# Side-chain changes in a minibinder against a LysR family regulator

The starting design is a 71-residue minibinder that sets its strands and third helix against a LysR family transcriptional regulator from an Alphaproteobacteria bacterium. All structures here are modeled, and every statement about binding is a prediction from them, not a measurement.

Target: MAKPTLRIDLEGGGAIGPGKARLLELIRETGSLAAAARGLRMSYRRAWLLVNSLEQSFGLDMTRAQAGGRSGGRTELTEAGHAILATYRAAERACLRATAKPLAALDALVRSEPQRNQAGAKAAVVGLKSCAKRQKRVQSKTAATASDKT

Starting design: MIVFGKEVKGGYLFIIIDDDGNAYAMNVKDSDLEKLKKYSLSDFLKEHEREKITVEEAIEVIEEFEEEEEE

Computed backbone of the complex, before any changes:
């Protein structure tokens, strides 16, 4: 089933797409950049650079430390981080709605095309005997009956 | 105690490995840098929020930054 991928490029440079949006969601859900990175199977450094890239793209902090300031242990989205995530997801939903019909047509086109399977060549290589009963039949191989051994 | 600091646009990332073998990441924004002018680095690092990470993650961050960026 075809689906769109939304990437929003910004005039000042930078972009937000599904990966950066998912990272923000996981930070919100886990309260930890390290946990979010592990949830995406990416290194801490990569996750940190993605957040920093978003912050540079928008000129706004996306995260802040929560409570106490001293010992840390939690990271939360800022108001800007929440707003940007919500806006991205709203745009993504609108994109899904707007593209549903053309993408269904694309799916129908793919289903109507010949398959690129080489089954005939593979059958010849493998020597399949689906001919007949498998029978195959090959009927018994006795004089008349033994050659029918199916 | 081992402290690695990397400057990027918008602030710093500090990686700390303490004497007990715990590792932490500390993301310092430009707005927080004013505190460095008022505190020693040691006091600042004790007082700023940090996120616990694994030692493997800490070493990986240090090595990857040293390999990829020299400015």
């Amino acid at each position: 089933m075809a689906k769109p991928t939304l990437r929003i490029d910004l005039e000042g440079g930078g972009a937000i797409g599904p990966g950066k949006a998912r990272l923000l969601e996981l930070i919100r859900e886990t309260g930890s950049l390290a946990a979010a990175a592990r949830g995406l199977r990416m290194s801490y450094r990569r996750a940190w650079l993605l957040v920093n890239s978003l912050e540079q793209s928008f000129g706004l902090d996306m995260t802040r430390a929560q409570a106490g300031g001293r010992s840390g242990g939690r990271t939360e989205l800022t108001e800007a981080g929440h707003a940007i995530l919500a806006t991205y997801r709203a745009a993504e939903r609108a994109c899904l709605r707007a593209t549903a019909k053309p993408l269904a047509a694309l799916d129908a086109l793919v289903r109507s095309e010949p398959q690129r399977n080489q089954a005939g060549a593979k059958a010849a290589v493998v020597g399949l005997k689906s001919c007949a009963k498998r029978q195959k039949r090959v009927q018994s191989k006795t004089a008349a009956t033994a050659s029918d051994k199916t | 105690m081992i402290v690695f600091g990397k400057e990027v646009k918008g602030g710093y990332l500090f990686i700390i490995i303490d004497d007990d073998g715990n590792a932490y990441a500390m993301n310092v924004k430009d707005s927080d840098l004013e505190k460095l002018k008022k505190y020693s680095l040691s006091d600042f690092l004790k007082e700023h929020e940090r996120e616990k990470i694994t030692v493997e993650e800490a070493i990986e961050v240090i090595e990857e930054f040293e390999e990829e960026e020299e400015e």

The binder's Val8, Leu13, Ala25, Ile53, Val61 and Phe65 cover the target's Tyr44, Arg45 and Trp48. Its third helix offers glutamates to target Arg38 and Arg45, while its Glu49–Glu51 loop meets target Ser32–Ala34, Ala65 and Gly73. Each candidate changes the best design so far and is compared with it.

## p.Asn27Lys

Binder Asn27, on the third strand, hydrogen-bonds to target Trp48. With lysine here, predicted affinity decreases. No reliable pose emerges, possibly because lysine cannot accept a hydrogen bond from the indole.

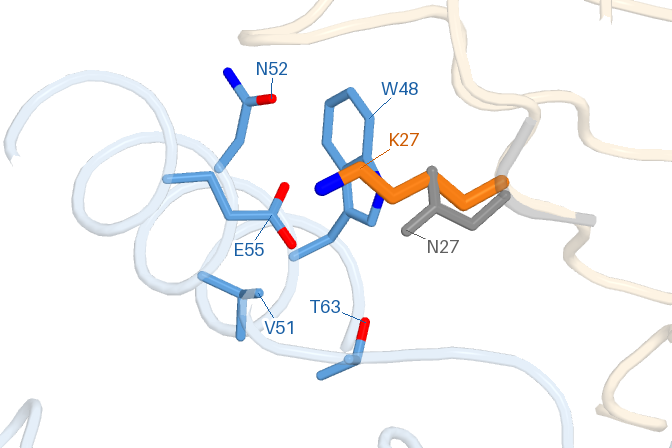
p.Asn27Lys near target Trp48, Asn52 and Glu55, with the old side chain gray, the new one orange and target residues blue. Only one of the repeated predictions is pictured each time, with dashes for its possible hydrogen bonds; the discussion ignores those that don't recur across predictions.

## p.Lys29Tyr

On the same strand, Lys29 forms a salt bridge with target Glu55, lies against Asp61 and hydrogen-bonds to Thr63. Tyrosine is predicted to diminish binding. The binder's placement becomes uncertain, plausibly because this acidic patch loses its positive partner.

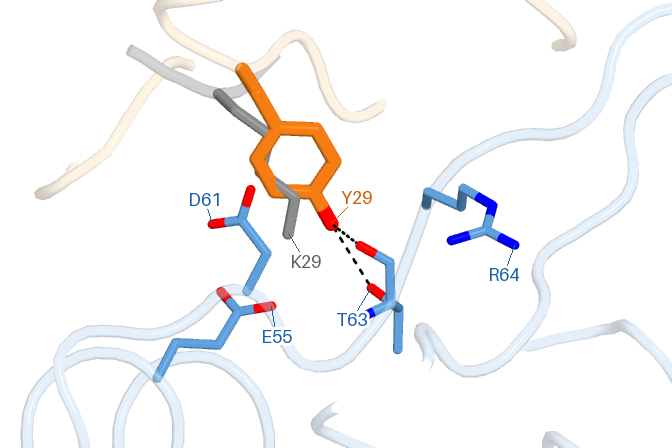
p.Lys29Tyr beside target Glu55, Asp61 and Thr63.

## p.Ser31Ala + p.Glu49Ile

Binder Ser31, in the first helix, grazes target Asp61, and loop residue Glu49 rests on target Ala65. Predicted affinity decreases for the pair. The model finds no dependable arrangement, and neither change can be singled out.

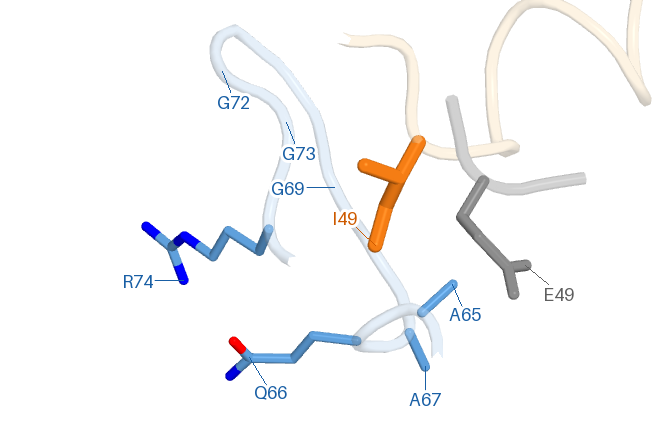
p.Glu49Ile near target Ala65, Gln66 and Ala67.

## p.Tyr39Met + p.Glu49Pro

Both changes fall in binder loops, where Tyr39 has no lasting target contact and Glu49 touches target Ala65. Together they are predicted to boost binding, and both carry forward. The pose shifts, with Pro49 lying along target Ala65, Gln66 and Ala67 and Met39 making no stable contact. Proline may stiffen the loop usefully, but its contribution is not isolated.

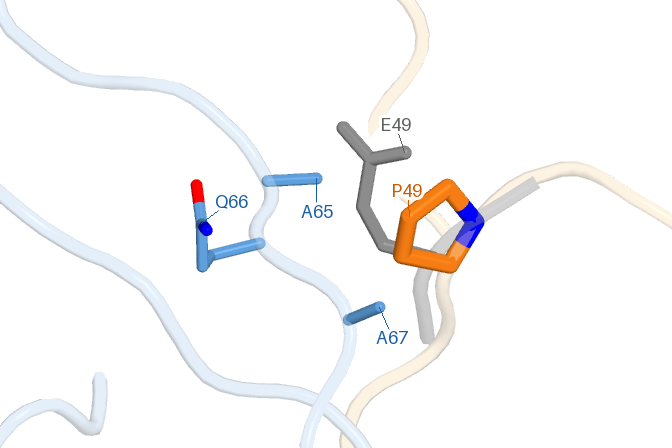
p.Glu49Pro with target Ala65, Gln66 and Ala67.

## p.Arg50Leu

Binder loop residue Arg50 shares a backbone-to-backbone hydrogen bond with target Gly73. Leucine is predicted to diminish binding sharply. No trustworthy pose remains. Leucine has the same backbone groups, so the original contact does not explain the loss.

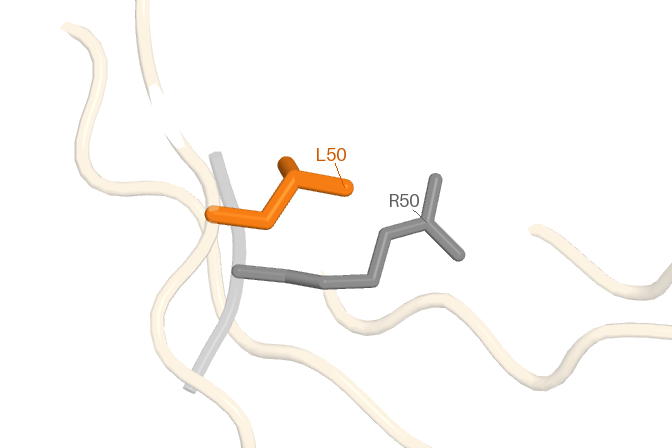
p.Arg50Leu, with no target residue close enough to draw.

## p.Lys9Ser

Lys9, in the loop after the binder's first strand, leans on target Gln56 and hydrogen-bonds to it through the backbone. Predicted affinity increases with serine, which is kept. In a shifted pose, Ser9 hydrogen-bonds to Gln56 and, through its backbone, to target Asn52. Binder Val8 also reaches target Leu49, though some packing on Tyr44 is lost. A small polar residue may let this loop settle better against the helix.

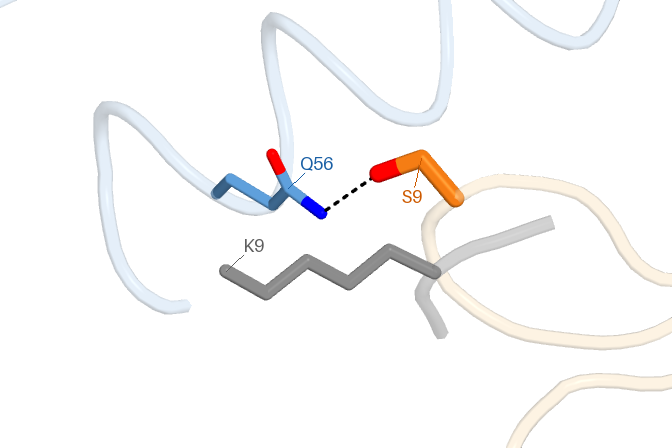
p.Lys9Ser next to target Gln56.

## p.Glu64Asp

In the binder's third helix, Glu64 now hydrogen-bonds to target Ser43 and packs against Arg45. Shortening it to aspartate is predicted to diminish binding. Asp64 still touches Arg45 but loses the Ser43 bond, suggesting that reach matters even when charge is preserved.

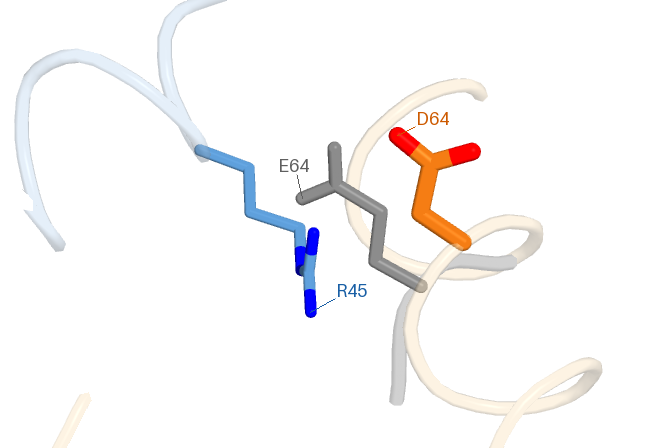
p.Glu64Asp beside target Arg45.

## p.Lys29Met

At this stage, binder Lys29 forms salt bridges with target Glu55 and Asp61 and hydrogen-bonds to the Thr63 backbone. With methionine, predicted affinity decreases steeply. The complex cannot be modeled with confidence. Methionine is similarly long and flexible, which points to the missing charged amine.

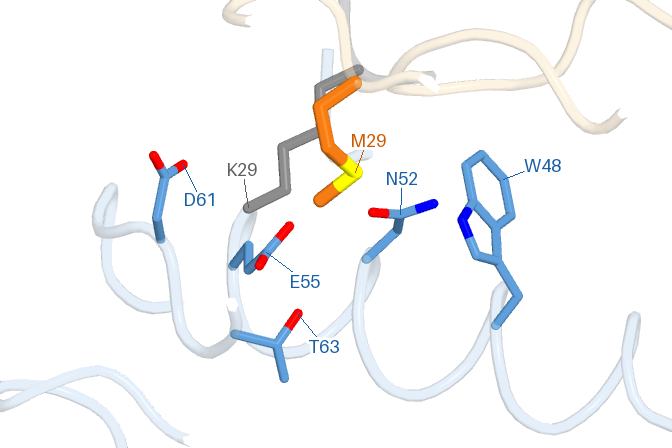
p.Lys29Met near target Glu55, Asp61 and Thr63.

## p.Gly11Asp

Gly11, on the binder's second strand, only brushes target Trp48. Aspartate is predicted to boost binding greatly, and this candidate becomes the best design so far. Asp11 packs against Trp48 and hydrogen-bonds to target Asn52, which binder Val8 now also engages as Ser9 lets go. These gains apparently outweigh placing a negative charge near target Glu55 and Asp61.

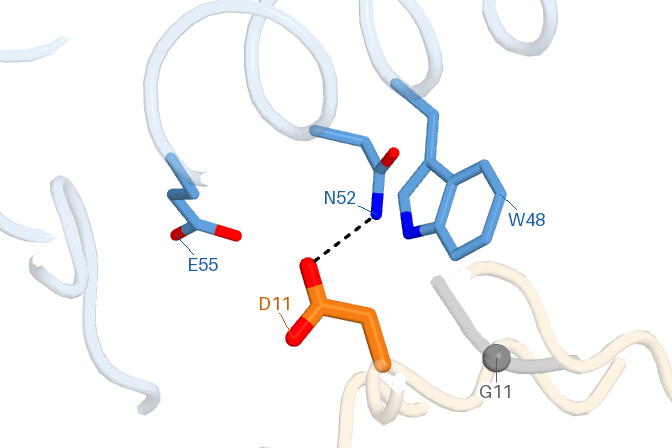
p.Gly11Asp with target Trp48, Asn52 and Glu55.

## p.Asn27Lys with Asp11 present

Binder Asn27 now hydrogen-bonds to both Tyr44 and Trp48 of the target. Lysine brings a large decrease in predicted affinity. It forms salt bridges with target Glu55 and Asp61, but the bonds to the aromatic residues vanish, as does Asp11's hold on Trp48 and Asn52. The new charge pairs seem a poor trade for that network.

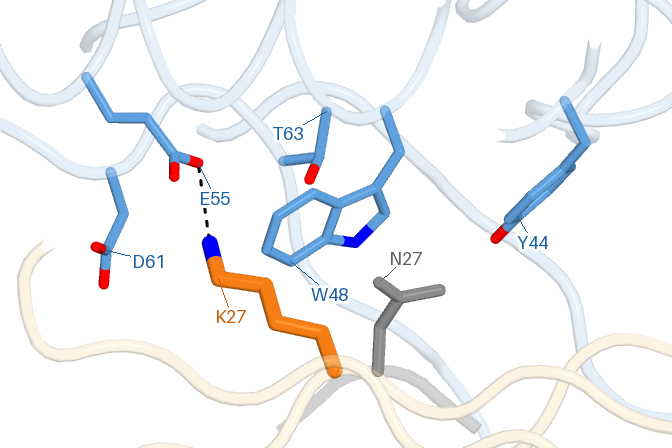
p.Asn27Lys among target Tyr44, Trp48, Glu55 and Asp61.

## p.Phe65Tyr

From the binder's third helix, Phe65 nestles against target Arg45, Trp48 and Leu49. Adding a hydroxyl is predicted to diminish binding substantially. Tyr65 retains only Arg45, and binder Val8 loses target Asn52. The polar tip probably fits badly in this largely nonpolar niche.

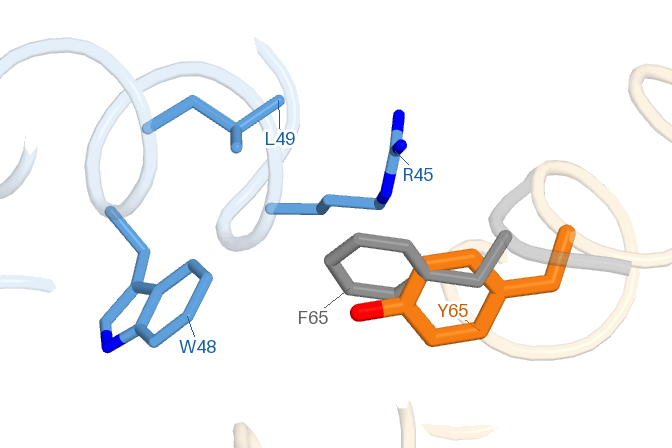
p.Phe65Tyr near target Arg45, Trp48 and Leu49.

## p.Ala25Gly + p.Lys29Tyr

On the binder's third strand, Ala25 sits against target Tyr44, while Lys29 engages Glu55, Asp61 and Thr63. Predicted affinity decreases markedly. Gly25 scarcely meets Tyr44, and Tyr29 only skims the acidic residues. Lost packing and lost charge could both contribute.

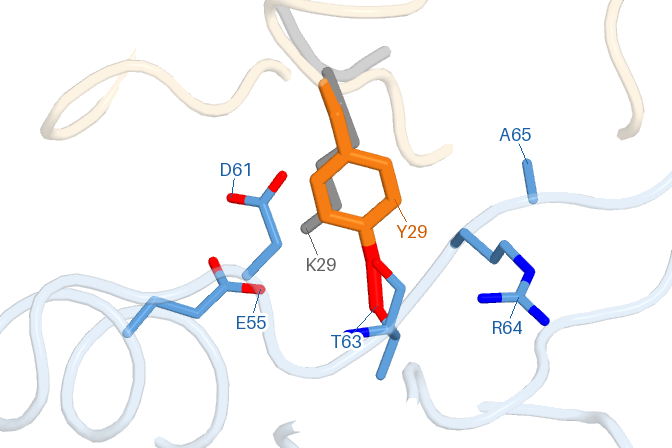
p.Lys29Tyr, from the paired change, near target Glu55, Asp61 and Thr63.

## p.Lys29Tyr with Ala25 retained

Here tyrosine alone replaces binder Lys29, the salt-bridge partner of target Glu55. It is predicted to diminish binding severely. The pose is unresolved. This change therefore suffices for a large loss without Gly25, again consistent with a need for positive charge.

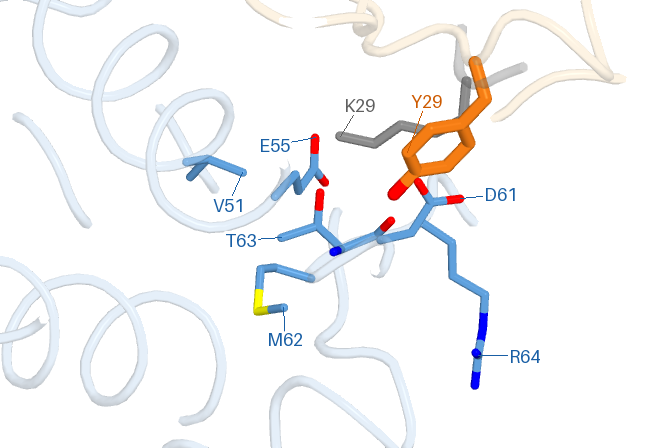
p.Lys29Tyr with target Glu55, Asp61 and Thr63.

## p.Gly5Leu + p.Asn27Lys

Gly5, on the binder's first strand, has no persistent target contact, whereas Asn27 bonds to target Tyr44 and Trp48. The pair produces a large decrease in predicted affinity. Leu5 finds no steady partner. Lys27 touches Trp48 and pairs with target Glu55, but Asp11 again loses Trp48. This resembles the effect of Lys27 alone, leaving leucine's role unclear.

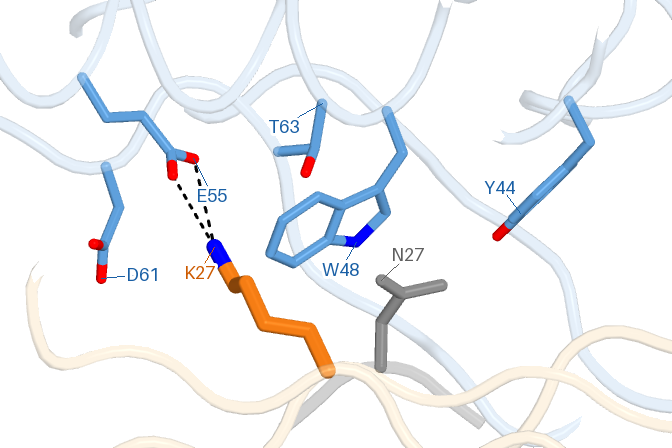
p.Asn27Lys near target Tyr44, Trp48 and Glu55.

## p.Ser31Met + p.Val61Pro

Binder Ser31 hydrogen-bonds to target Asp61, and binder Val61 packs against target Tyr44 and Arg45. These changes are predicted to diminish binding considerably. The binder moves, and neither new residue holds a target contact. Methionine lacks serine's hydroxyl and proline may distort the third helix, but their effects cannot be separated.

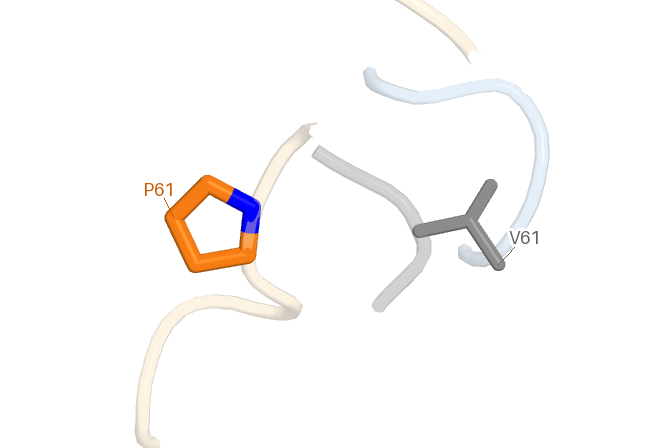
p.Val61Pro, with no target residue near enough to show.

## p.Phe65Leu

Leucine replaces the binder ring that fits against target Arg45, Trp48 and Leu49. Predicted affinity decreases sharply. Leu65 hardly reaches Arg45, and neighboring Glu64 loses its bond to target Ser43. Hydrophobicity alone seems insufficient; taken with tyrosine, this suggests the niche suits an unsubstituted aromatic ring.

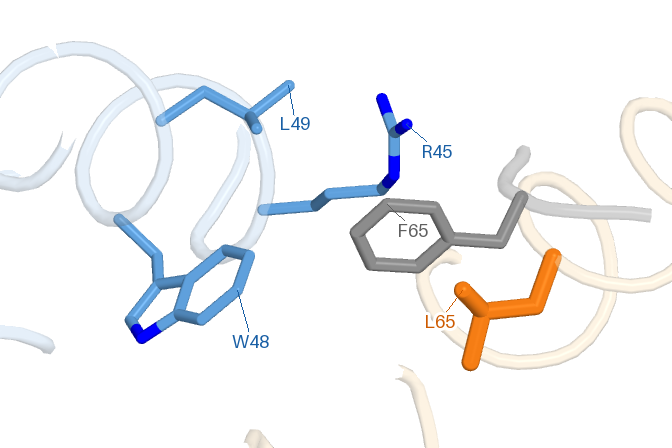
p.Phe65Leu beside target Arg45, Trp48 and Leu49.

## p.Ala25Gly + p.Phe65Tyr

Binder Ala25 contacts target Tyr44, and Phe65 spans target Arg45, Trp48 and Leu49. The combination is predicted to diminish binding greatly. In an altered pose, Gly25 only grazes Tyr44 and Tyr65 keeps just Arg45. Tyr65 alone already gives a large loss, so glycine's share is unknown.

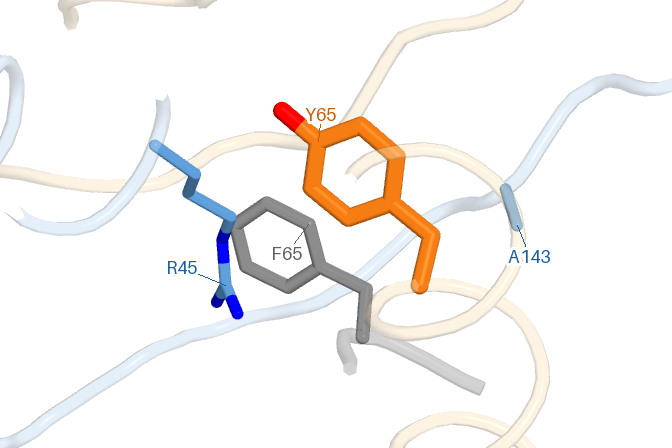
p.Phe65Tyr with target Arg45 and Ala143.

## p.Val8Ser

Val8, on the binder's first strand, packs against target Trp48 and Asn52 and hydrogen-bonds to Asn52 through its backbone. With serine, predicted affinity decreases steeply. Ser8 makes only glancing contact with target Gln56, while Ser9 and Asp11 lose their hydrogen bonds. Binder Glu7 moves onto target Arg45 and Trp48, suggesting that valine's nonpolar bulk helps hold the strand in place.

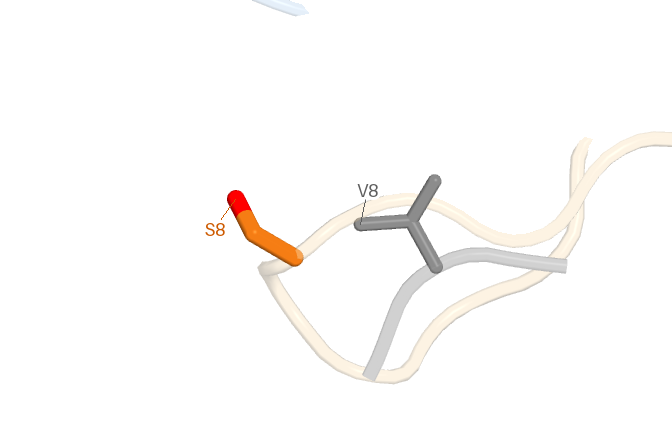
p.Val8Ser, with no target residue within drawing range.

## The final design

The best design overall carries p.Lys9Ser + p.Gly11Asp + p.Tyr39Met + p.Glu49Pro. Its interface is confidently modeled, and its predicted affinity is far above that of the starting design.

Final design: MIVFGKEVSGDYLFIIIDDDGNAYAMNVKDSDLEKLKKMSLSDFLKEHPREKITVEEAIEVIEEFEEEEEE

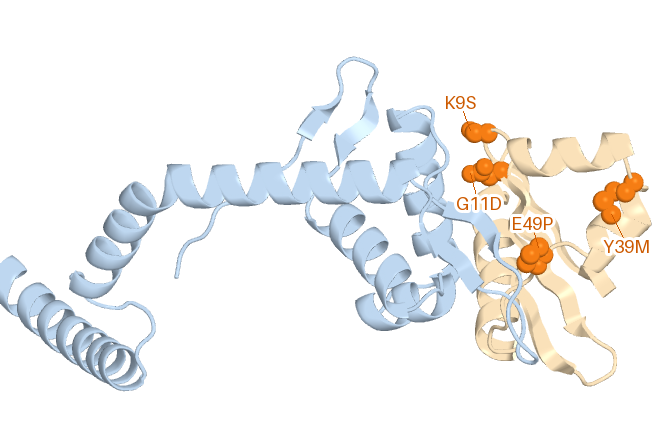
The final complex, with the target pale blue, the binder pale orange and the changed side chains as orange spheres.

## What the predictions favor

The predictions favor close nonpolar packing on the target helix bearing Tyr44, Arg45, Trp48 and Leu49. At binder position 65 they prefer phenylalanine to tyrosine or leucine, and at position 8 valine to serine. Binder Leu13, Ala25, Ile53 and Val61 complete this surface, though none is tested alone.

Around that core, they favor short polar binder side chains: Ser9 for target Gln56, Asp11 for Trp48 and Asn52, and Asn27 for Tyr44 and Trp48. Charge needs the right position and reach. Binder Lys29 suits the target's Glu55 and Asp61 patch, and Glu64 reaches target Ser43 where aspartate does not. Binder Glu57 and Glu68 pair with target Arg38 and Arg45, and Glu51 bonds to Ser32–Ala34, but these remain untested. In the binder's loops, the predictions favor keeping Arg50 and taking Pro49 together with Met39.

They argue against neutral replacements for Lys29, leucine at position 50 and proline at 61 combined with methionine at 31. They also disfavor lysine at position 27, where new salt bridges come at the cost of the hydrogen bonds around target Trp48.